# Tuning a nanobody against a Pontibacter DUF4430 protein

The starting design is a 122-residue nanobody that sits across the strands of a DUF4430 domain-containing protein from Pontibacter. All structures and binding effects here come from computation, not measurement.

Target: MNKSKSIILALTLAVTALFSFKQYEQAASKETMTVIVSNRGGNMLVNISIAGDSSSFIQKRVKAENEHDYSGALQIIKAHQDKGWQIKNSSYTTSIEPDSDQDYYLYFLLEK

Starting nanobody: QVQLVESGGGSVQAGGSLRLSCAASGSTSSIVEMGWYRQAPGKQRELVAAILSNGATDYADFVKGRFTISRDNAKNTVYLQMNSLKPEDTAVYYCKALSVNPRAGGKMKLYWGQGTQVTVSS

Folding the sequences together gives this model.
């Protein structure tokens, strides 16, 4: 095995190991946040939790002009995006009761 | 799958108290909110109280401090302590659970109990 092949192999292994360690550190240090928006007939309640910090829980009641007006809740999410949080997942669901009272839930998972 | 079993309903005189229980079983680690709703005949089902997995609560305005929602995390059971009951509180009370599956893109599911009758006589 000549010297240049051994040196190239060693540098490649060292770079690969450093890259893997850096990827592991970044993954282990990421913060996560859950946001649940409860919309009960236009009464909107935004619940924010940061993983591993129960004292970080924030509950915000937002003003809405009607049951379809999510602008206040989305503004709260935008404020977190402006601070570097990125939306990873979102979903929604609604109640299926036979009455006319509709509850809507939005879920967002954010990472920073 | 989540199943909800309600108990504690019944008849009581005005001014009395009742304690409702809702035991959750199955995939309970996915539950992010549990709560109580009520429906009187001819009326819409309405929120009474809700509690999130982190302990935060939400109460309807008509509760006015008469009812307290609480949770026993070890038993996956939510309670509604109902004090100073009025005839207007007569309804079927339903337990609800909201689950979120992060491995399925944050898909949410709602589960309902069968309901328990609360009757308050004047």
């Amino acid at each position: 095995m000549n010297k240049s092949k051994s040196i190239i192999l060693a540098l490649t292994l060292a770079v690969t190991a450093l890259f893997s360690f850096k990827q592991y550190e970044q993954a282990a240090s990421k913060e996560t946040m859950t946001v649940i928006v409860s919309n009960r007939g236009g009464n909107m309640l935004v619940n924010i939790s940061i993983a591993g910090d129960s004292s970080s829980f924030i509950q915000k009641r937002v003003k809405a002009e009607n049951e379809h007006d999510y602008s206040g809740a989305l503004q709260i999410i935008k404020a977190h995006q402006d601070k570097g949080w990125q939306i990873k997942n979102s979903s929604y669901t609604t109640s299926i009761e036979p009455d006319s009272d509709q509850d809507y839930y939005l879920y967002f998972l954010l990472e920073k | 799958q989540v199943q909800l079993v309600e108990s504690g309903g019944g008849s009581v005189q005005a001014g009395g108290s009742l304690r409702l229980s809702c035991a959750a079983s199955g995939s309970t680690s996915s539950i992010v909110e549990m709560g109580w709703y009520r429906q009187a005949p001819g009326k819409q089902r309405e929120l009474v109280a809700a509690i999130l997995s982190n302990g935060a609560t939400d109460y309807a305005d008509f509760v006015k401090g008469r009812f307290t929602i609480s949770r026993d995390n070890a038993k996956n059971t939510v309670y509604l302590q109902m004090n100073s009951l009025k005839p207007e509180d007569t309804a079927v009370y339903y337990c609800k659970a909201l689950s979120v599956n992060p491995r399925a893109g944050g898909k949410m599911k709602l589960y309902w109990g069968q309901g328990t009758q609360v009757t308050v006589s004047s």

Numbering runs sequentially along each chain, not by an antibody scheme. The binder's E33 and D58 form salt bridges with target R40, and D58 also pairs with target R61. CDR2 lies near target F57, while binder L98, V100, M108 and L110 in CDR3 cover the area around target Y105 and Y107. Each step mutates the baseline, the best design so far.

## Step 1

Q: What does D58E do in the binder's CDR2?

A: It is predicted to be neutral. The longer acid keeps the salt bridge to target R40 and the packing on L45, but loses target R61, apparently at little cost. The baseline keeps D58.

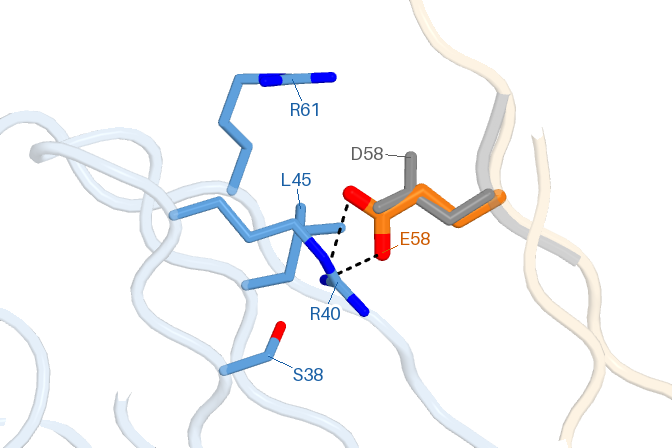
D58E near target R40, L45 and R61, with the old side chain gray, the new one orange and the target's residues blue. Dashes in these pictures mark polar contacts in a single prediction; only those that persist from model to model count as bonds in the text.

## Step 2

Q: How does A56G in CDR2 fare?

A: It is predicted to improve binding and joins the baseline. Alanine packs on target F57, whereas glycine only grazes F57 and Q59. Elsewhere, binder Q44 gains contact with target D99. The local contacts do not explain the gain, though glycine's flexibility may help the loop settle.

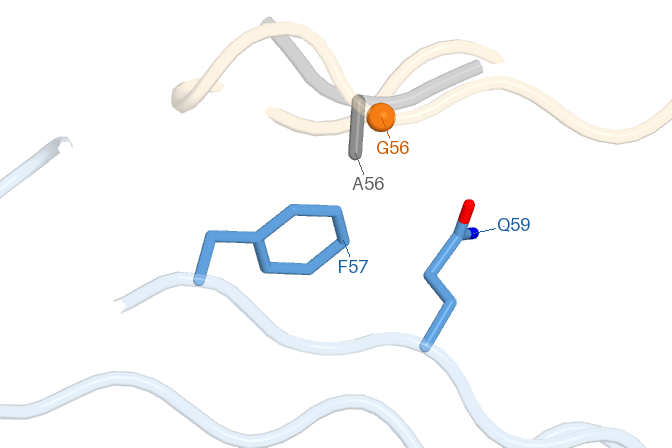
A56G beside target F57 and Q59.

## Step 3

Q: What about G56S at the same position?

A: This variant is expected to be a weaker binder, so glycine stays. Serine restores packing on target F57, but binder W112 loses contact with target E97. A side chain here may shift the whole nanobody.

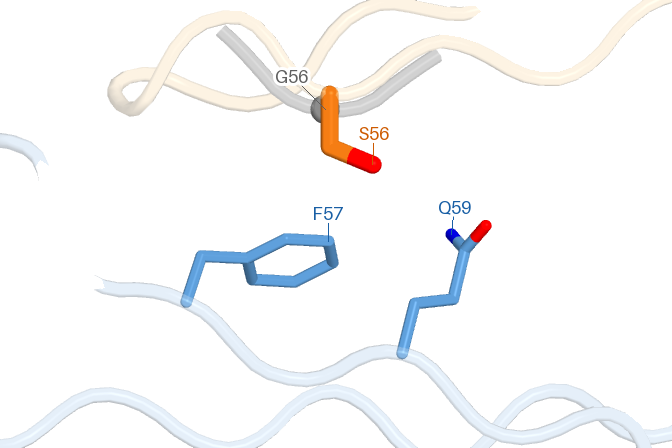
G56S with target F57 and Q59.

## Step 4

Q: What happens when D58E is paired with L98Y in CDR3?

A: D58E/L98Y is predicted to be strongly deleterious and is dropped. No reliable pose emerges to compare with D58's salt bridges or L98's packing on target Y105. Since D58E alone is neutral on the starting design, suspicion falls on the bulky tyrosine or the combination.

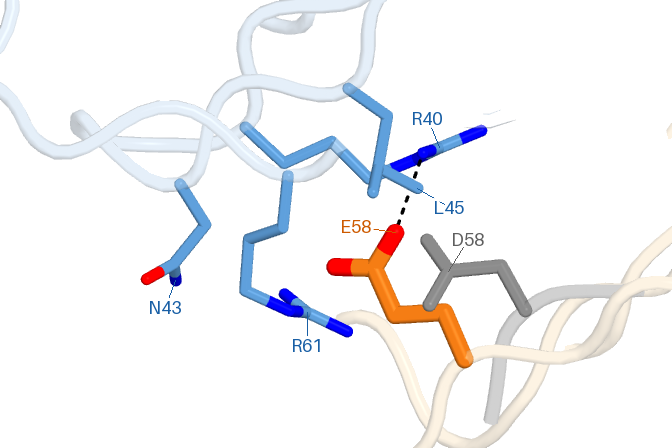
D58E near target R40, L45 and R61.

## Step 5

Q: How does G56N compare with the baseline?

A: It is predicted to impair binding. Asparagine only brushes target Q59, and binder N54 loses its hydrogen bond to target S49. Glycine stays, having outperformed alanine, serine and asparagine, which suggests this loop position is best without a side chain.

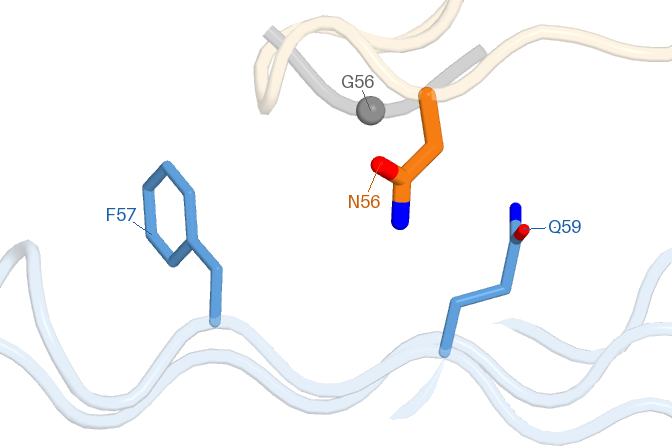
G56N next to target F57 and Q59.

## Step 6

Q: What comes of P102D/L110H in CDR3?

A: The pair is predicted to be beneficial, and both mutations enter the baseline. P102 has no lasting contact, whereas D102 hydrogen-bonds to target N89 and Y107 and packs on Y107. H110 keeps leucine's packing on target T93, T94, S95 and Y105, adding hydrogen bonds to T93 and the T94 backbone. Both seem to suit this polar surface, but their contributions cannot be separated.

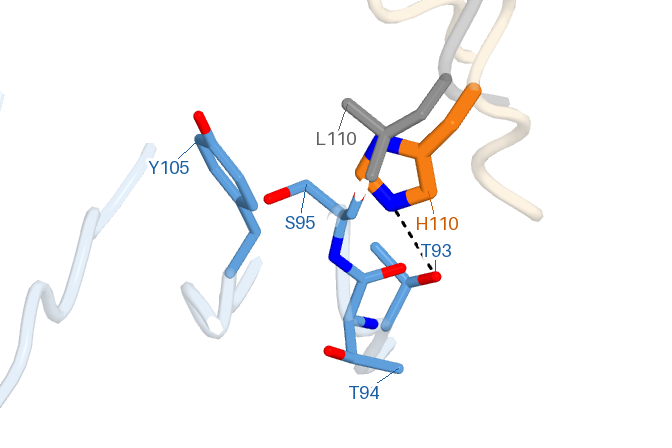
L110H against target T93, T94, S95 and Y105.

## Step 7

Q: What is the effect of N54G/G106R, spanning CDR2 and CDR3?

A: A much weaker binder is expected, and the baseline stands. G54 gives up the hydrogen bond to target S49 and most contact with F57. R106 packs on target N89 in place of glycine's backbone hydrogen bond to target S91, and binder D102 loses its hydrogen bonds. Arginine may crowd the loop, though either mutation could be responsible.

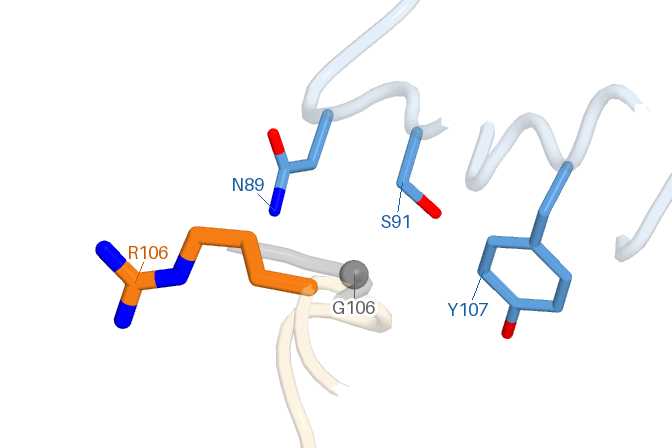
G106R near target N89, S91 and Y107.

## Step 8

Q: And L52K/G106P, in the same two loops?

A: The pair is predicted to impair binding severely and is set aside. Its pose is too uncertain to read. Lysine puts a charge where L52 packs on target I36 and N47, while proline constrains a backbone that hydrogen-bonds to target S91. Either could be costly.

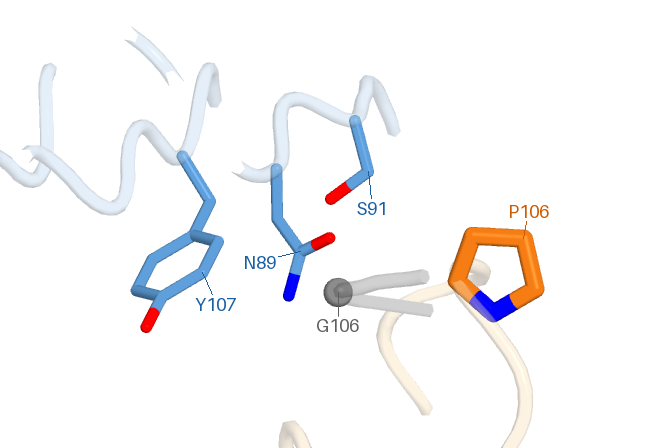
G106P, overlaid on the baseline pose, with target N89, S91 and Y107.

## Step 9

Q: What does L52N do on its own?

A: The predicted effect is neutral, so L52 remains. Asparagine trades packing on target I36 and N47 for a hydrogen bond to N47 and contact with F57. Binder W112 gains a hydrogen bond to target E97, while binder D102 loses its bonds to target N89. The exchanges may roughly cancel.

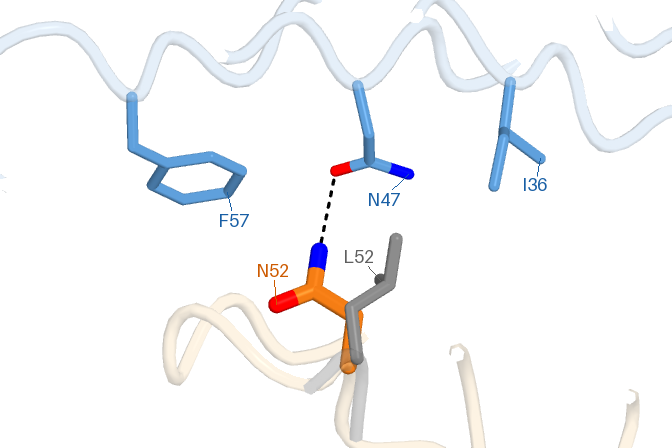
L52N among target I36, N47 and F57.

## Step 10

Q: How does CDR3 respond to L98T/D102N?

A: Binding is predicted to be greatly impaired, and neither mutation is kept. The shorter T98 loses leucine's packing on target Y105. N102 retains hydrogen bonds to target N89 and Y107 but has fewer contacts than aspartate, and binder H110 loses its bond to target T93. Thinner coverage of both tyrosines may explain the drop.

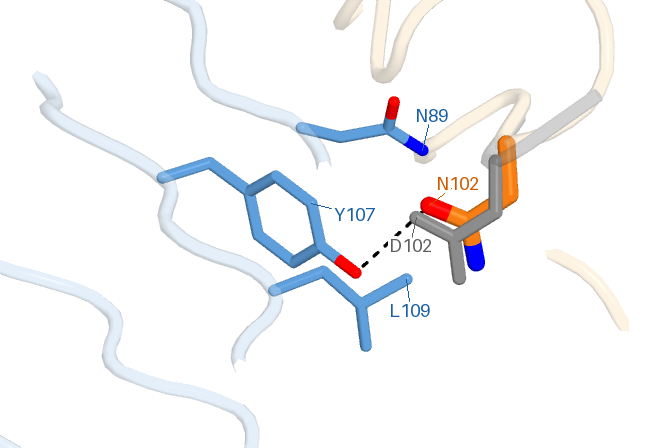
D102N beside target N89, Y107 and L109.

## Step 11

Q: Where does N54T/M108T lead?

A: It is predicted to be highly deleterious and is discarded. No dependable pose is found. In the baseline, N54 bonds to target S49, and M108 spreads across target S91 to T93 and Y105 to Y107. A short, branched threonine probably cannot fill methionine's space, but N54T may also contribute.

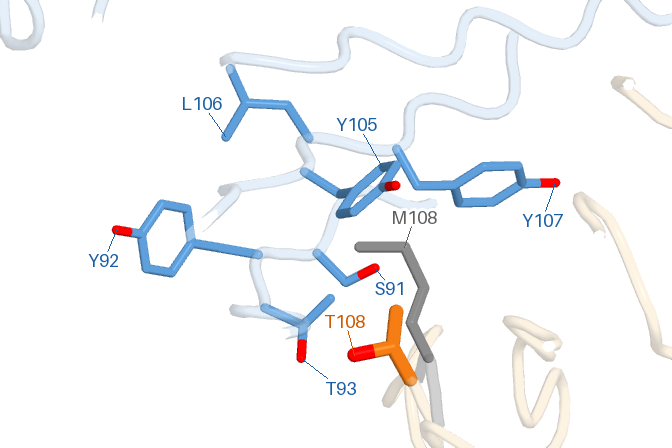
M108T, superimposed on the baseline pose, with target S91 to T93 and Y105 to Y107.

## Step 12

Q: What follows from A50W in CDR2?

A: The variant is expected to be a far weaker binder, so A50 stays. Alanine lightly touches target R40, and tryptophan yields no convincing pose. The large ring plausibly intrudes on the salt bridges around that arginine.

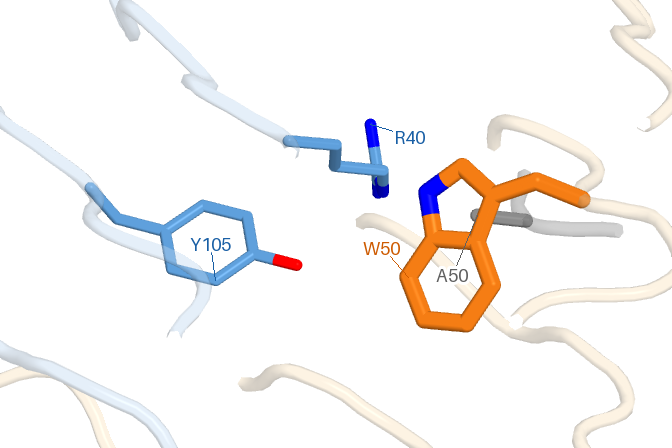
A50W near target R40 and Y105.

## Step 13

Q: What does E33Q change in CDR1?

A: It is predicted to be deleterious, and E33 is retained. Glutamate forms a salt bridge with target R40 and both hydrogen-bonds to and packs on target Y105. Glutamine merely skims Y105, and new framework contacts do not compensate. The two residues are similar in size, so charge is probably what matters.

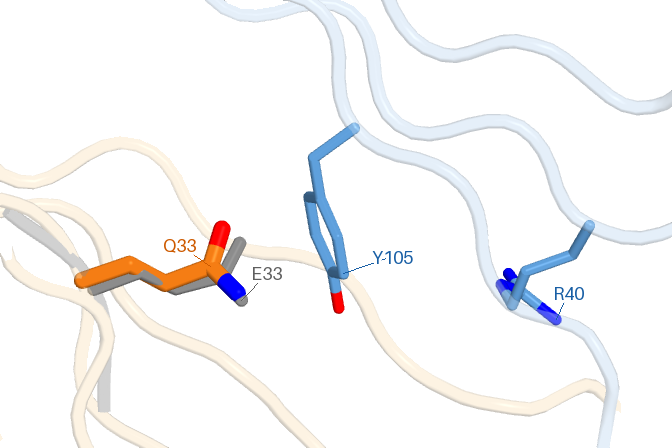
E33Q with target R40 and Y105.

## Step 14

Q: How does N54W fare in CDR2?

A: A stronger binder is expected, and W54 joins the baseline. Asparagine hydrogen-bonds to target S49 and packs on F57, whereas tryptophan packs across target T34, I36, S49 and F57. Covering this partly hydrophobic patch appears to outweigh the lost bond.

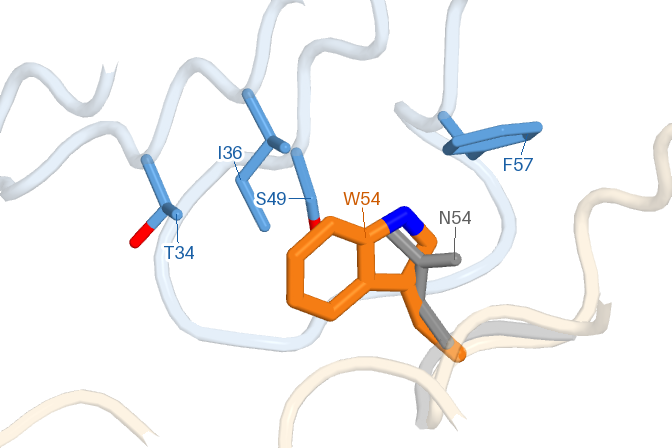
N54W against target T34, I36, S49 and F57.

## Step 15

Q: What about G105N/M108L in CDR3?

A: The pair is predicted to be sharply deleterious and is not carried forward. Its placement on the target is unresolved. Binder G105 skirts target N89 to S91, where a side chain may not fit, and branched leucine may not match M108's reach over target Y92, Y105 and Y107. Neither mutation is tested alone.

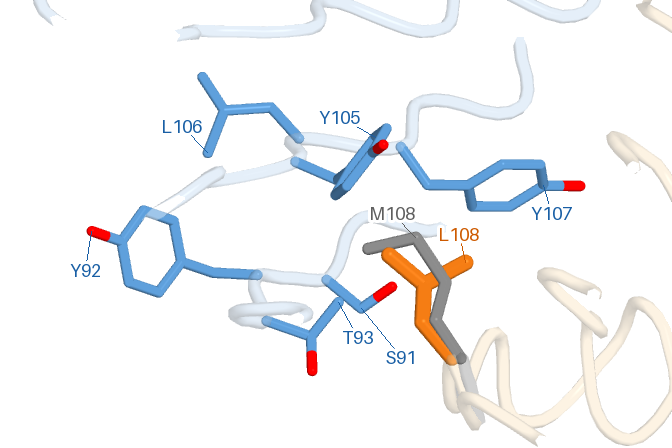
M108L near target S91 to T93 and Y105 to Y107.

## Step 16

Q: What is the result of D102H?

A: It is predicted to impair binding, so D102 stays. Histidine still hydrogen-bonds to and packs on target Y107, but the bonds to target N89 disappear. The compact aspartate seems better suited to bridging the two.

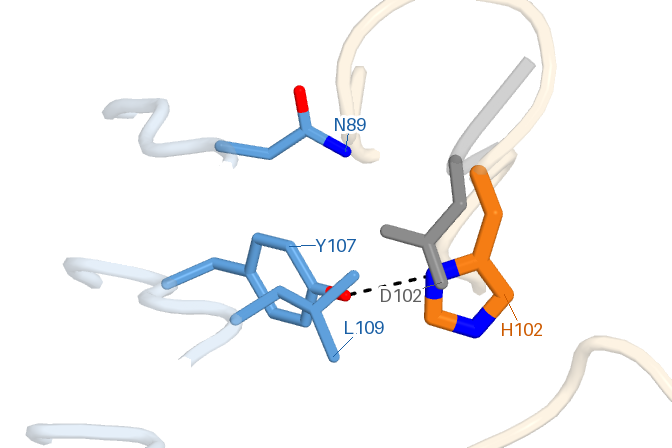
D102H beside target N89, Y107 and L109.

## Step 17

Q: What does D58S/V100M do across CDR2 and CDR3?

A: This variant is expected to be a much weaker binder and is dropped. It has no trustworthy pose. Serine cannot make D58's salt bridges to target R40 and R61, and methionine may fit target Y107 less well than V100 does. Their effects cannot be told apart.

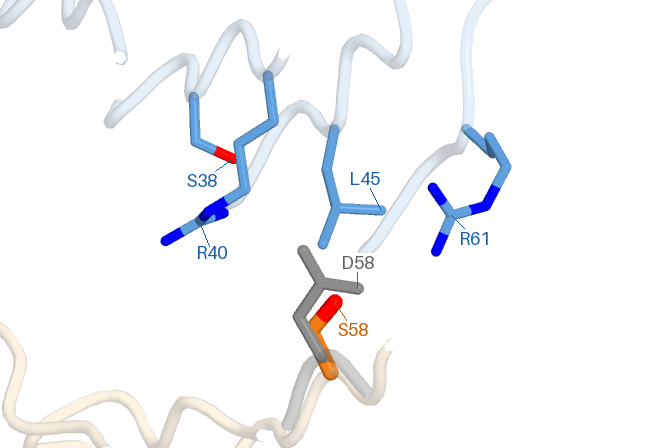
D58S, placed on the baseline pose, with target R40, L45 and R61.

## The final design

The best design carries N54W/A56G/P102D/L110H. It is predicted to bind far more strongly than the start, with moderate confidence in the modelled interface.

Final nanobody: QVQLVESGGGSVQAGGSLRLSCAASGSTSSIVEMGWYRQAPGKQRELVAAILSWGGTDYADFVKGRFTISRDNAKNTVYLQMNSLKPEDTAVYYCKALSVNDRAGGKMKHYWGQGTQVTVSS

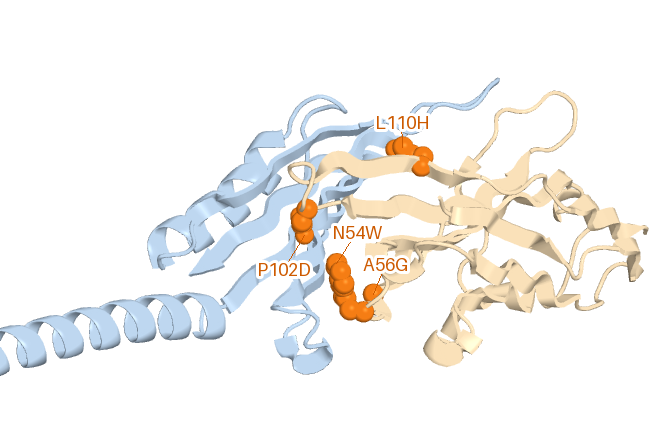
The final complex, with the target pale blue, the binder pale orange and side chains that differ from the start as orange spheres.

## What this target wants

The predictions favor acids facing target R40: glutamate at binder position 33, and aspartate or glutamate at 58. In CDR2, they favor tryptophan at 54 over the patch around target I36 and F57, glycine at 56 and a small residue at 50. Position 52 accepts leucine or asparagine.

In CDR3, the favored designs keep hydrophobic L98, V100 and M108 against target Y105 and Y107, along with binder G105 and G106, although these positions are only tested in paired mutations. Polar residues complete the interface, with binder D102 linking target N89 and Y107, and binder H110 bonding to target T93 and T94.

The predictions argue against removing the charge at binder position 33, adding bulk at 50, placing a side chain at 56 or giving up D102's hold on target N89.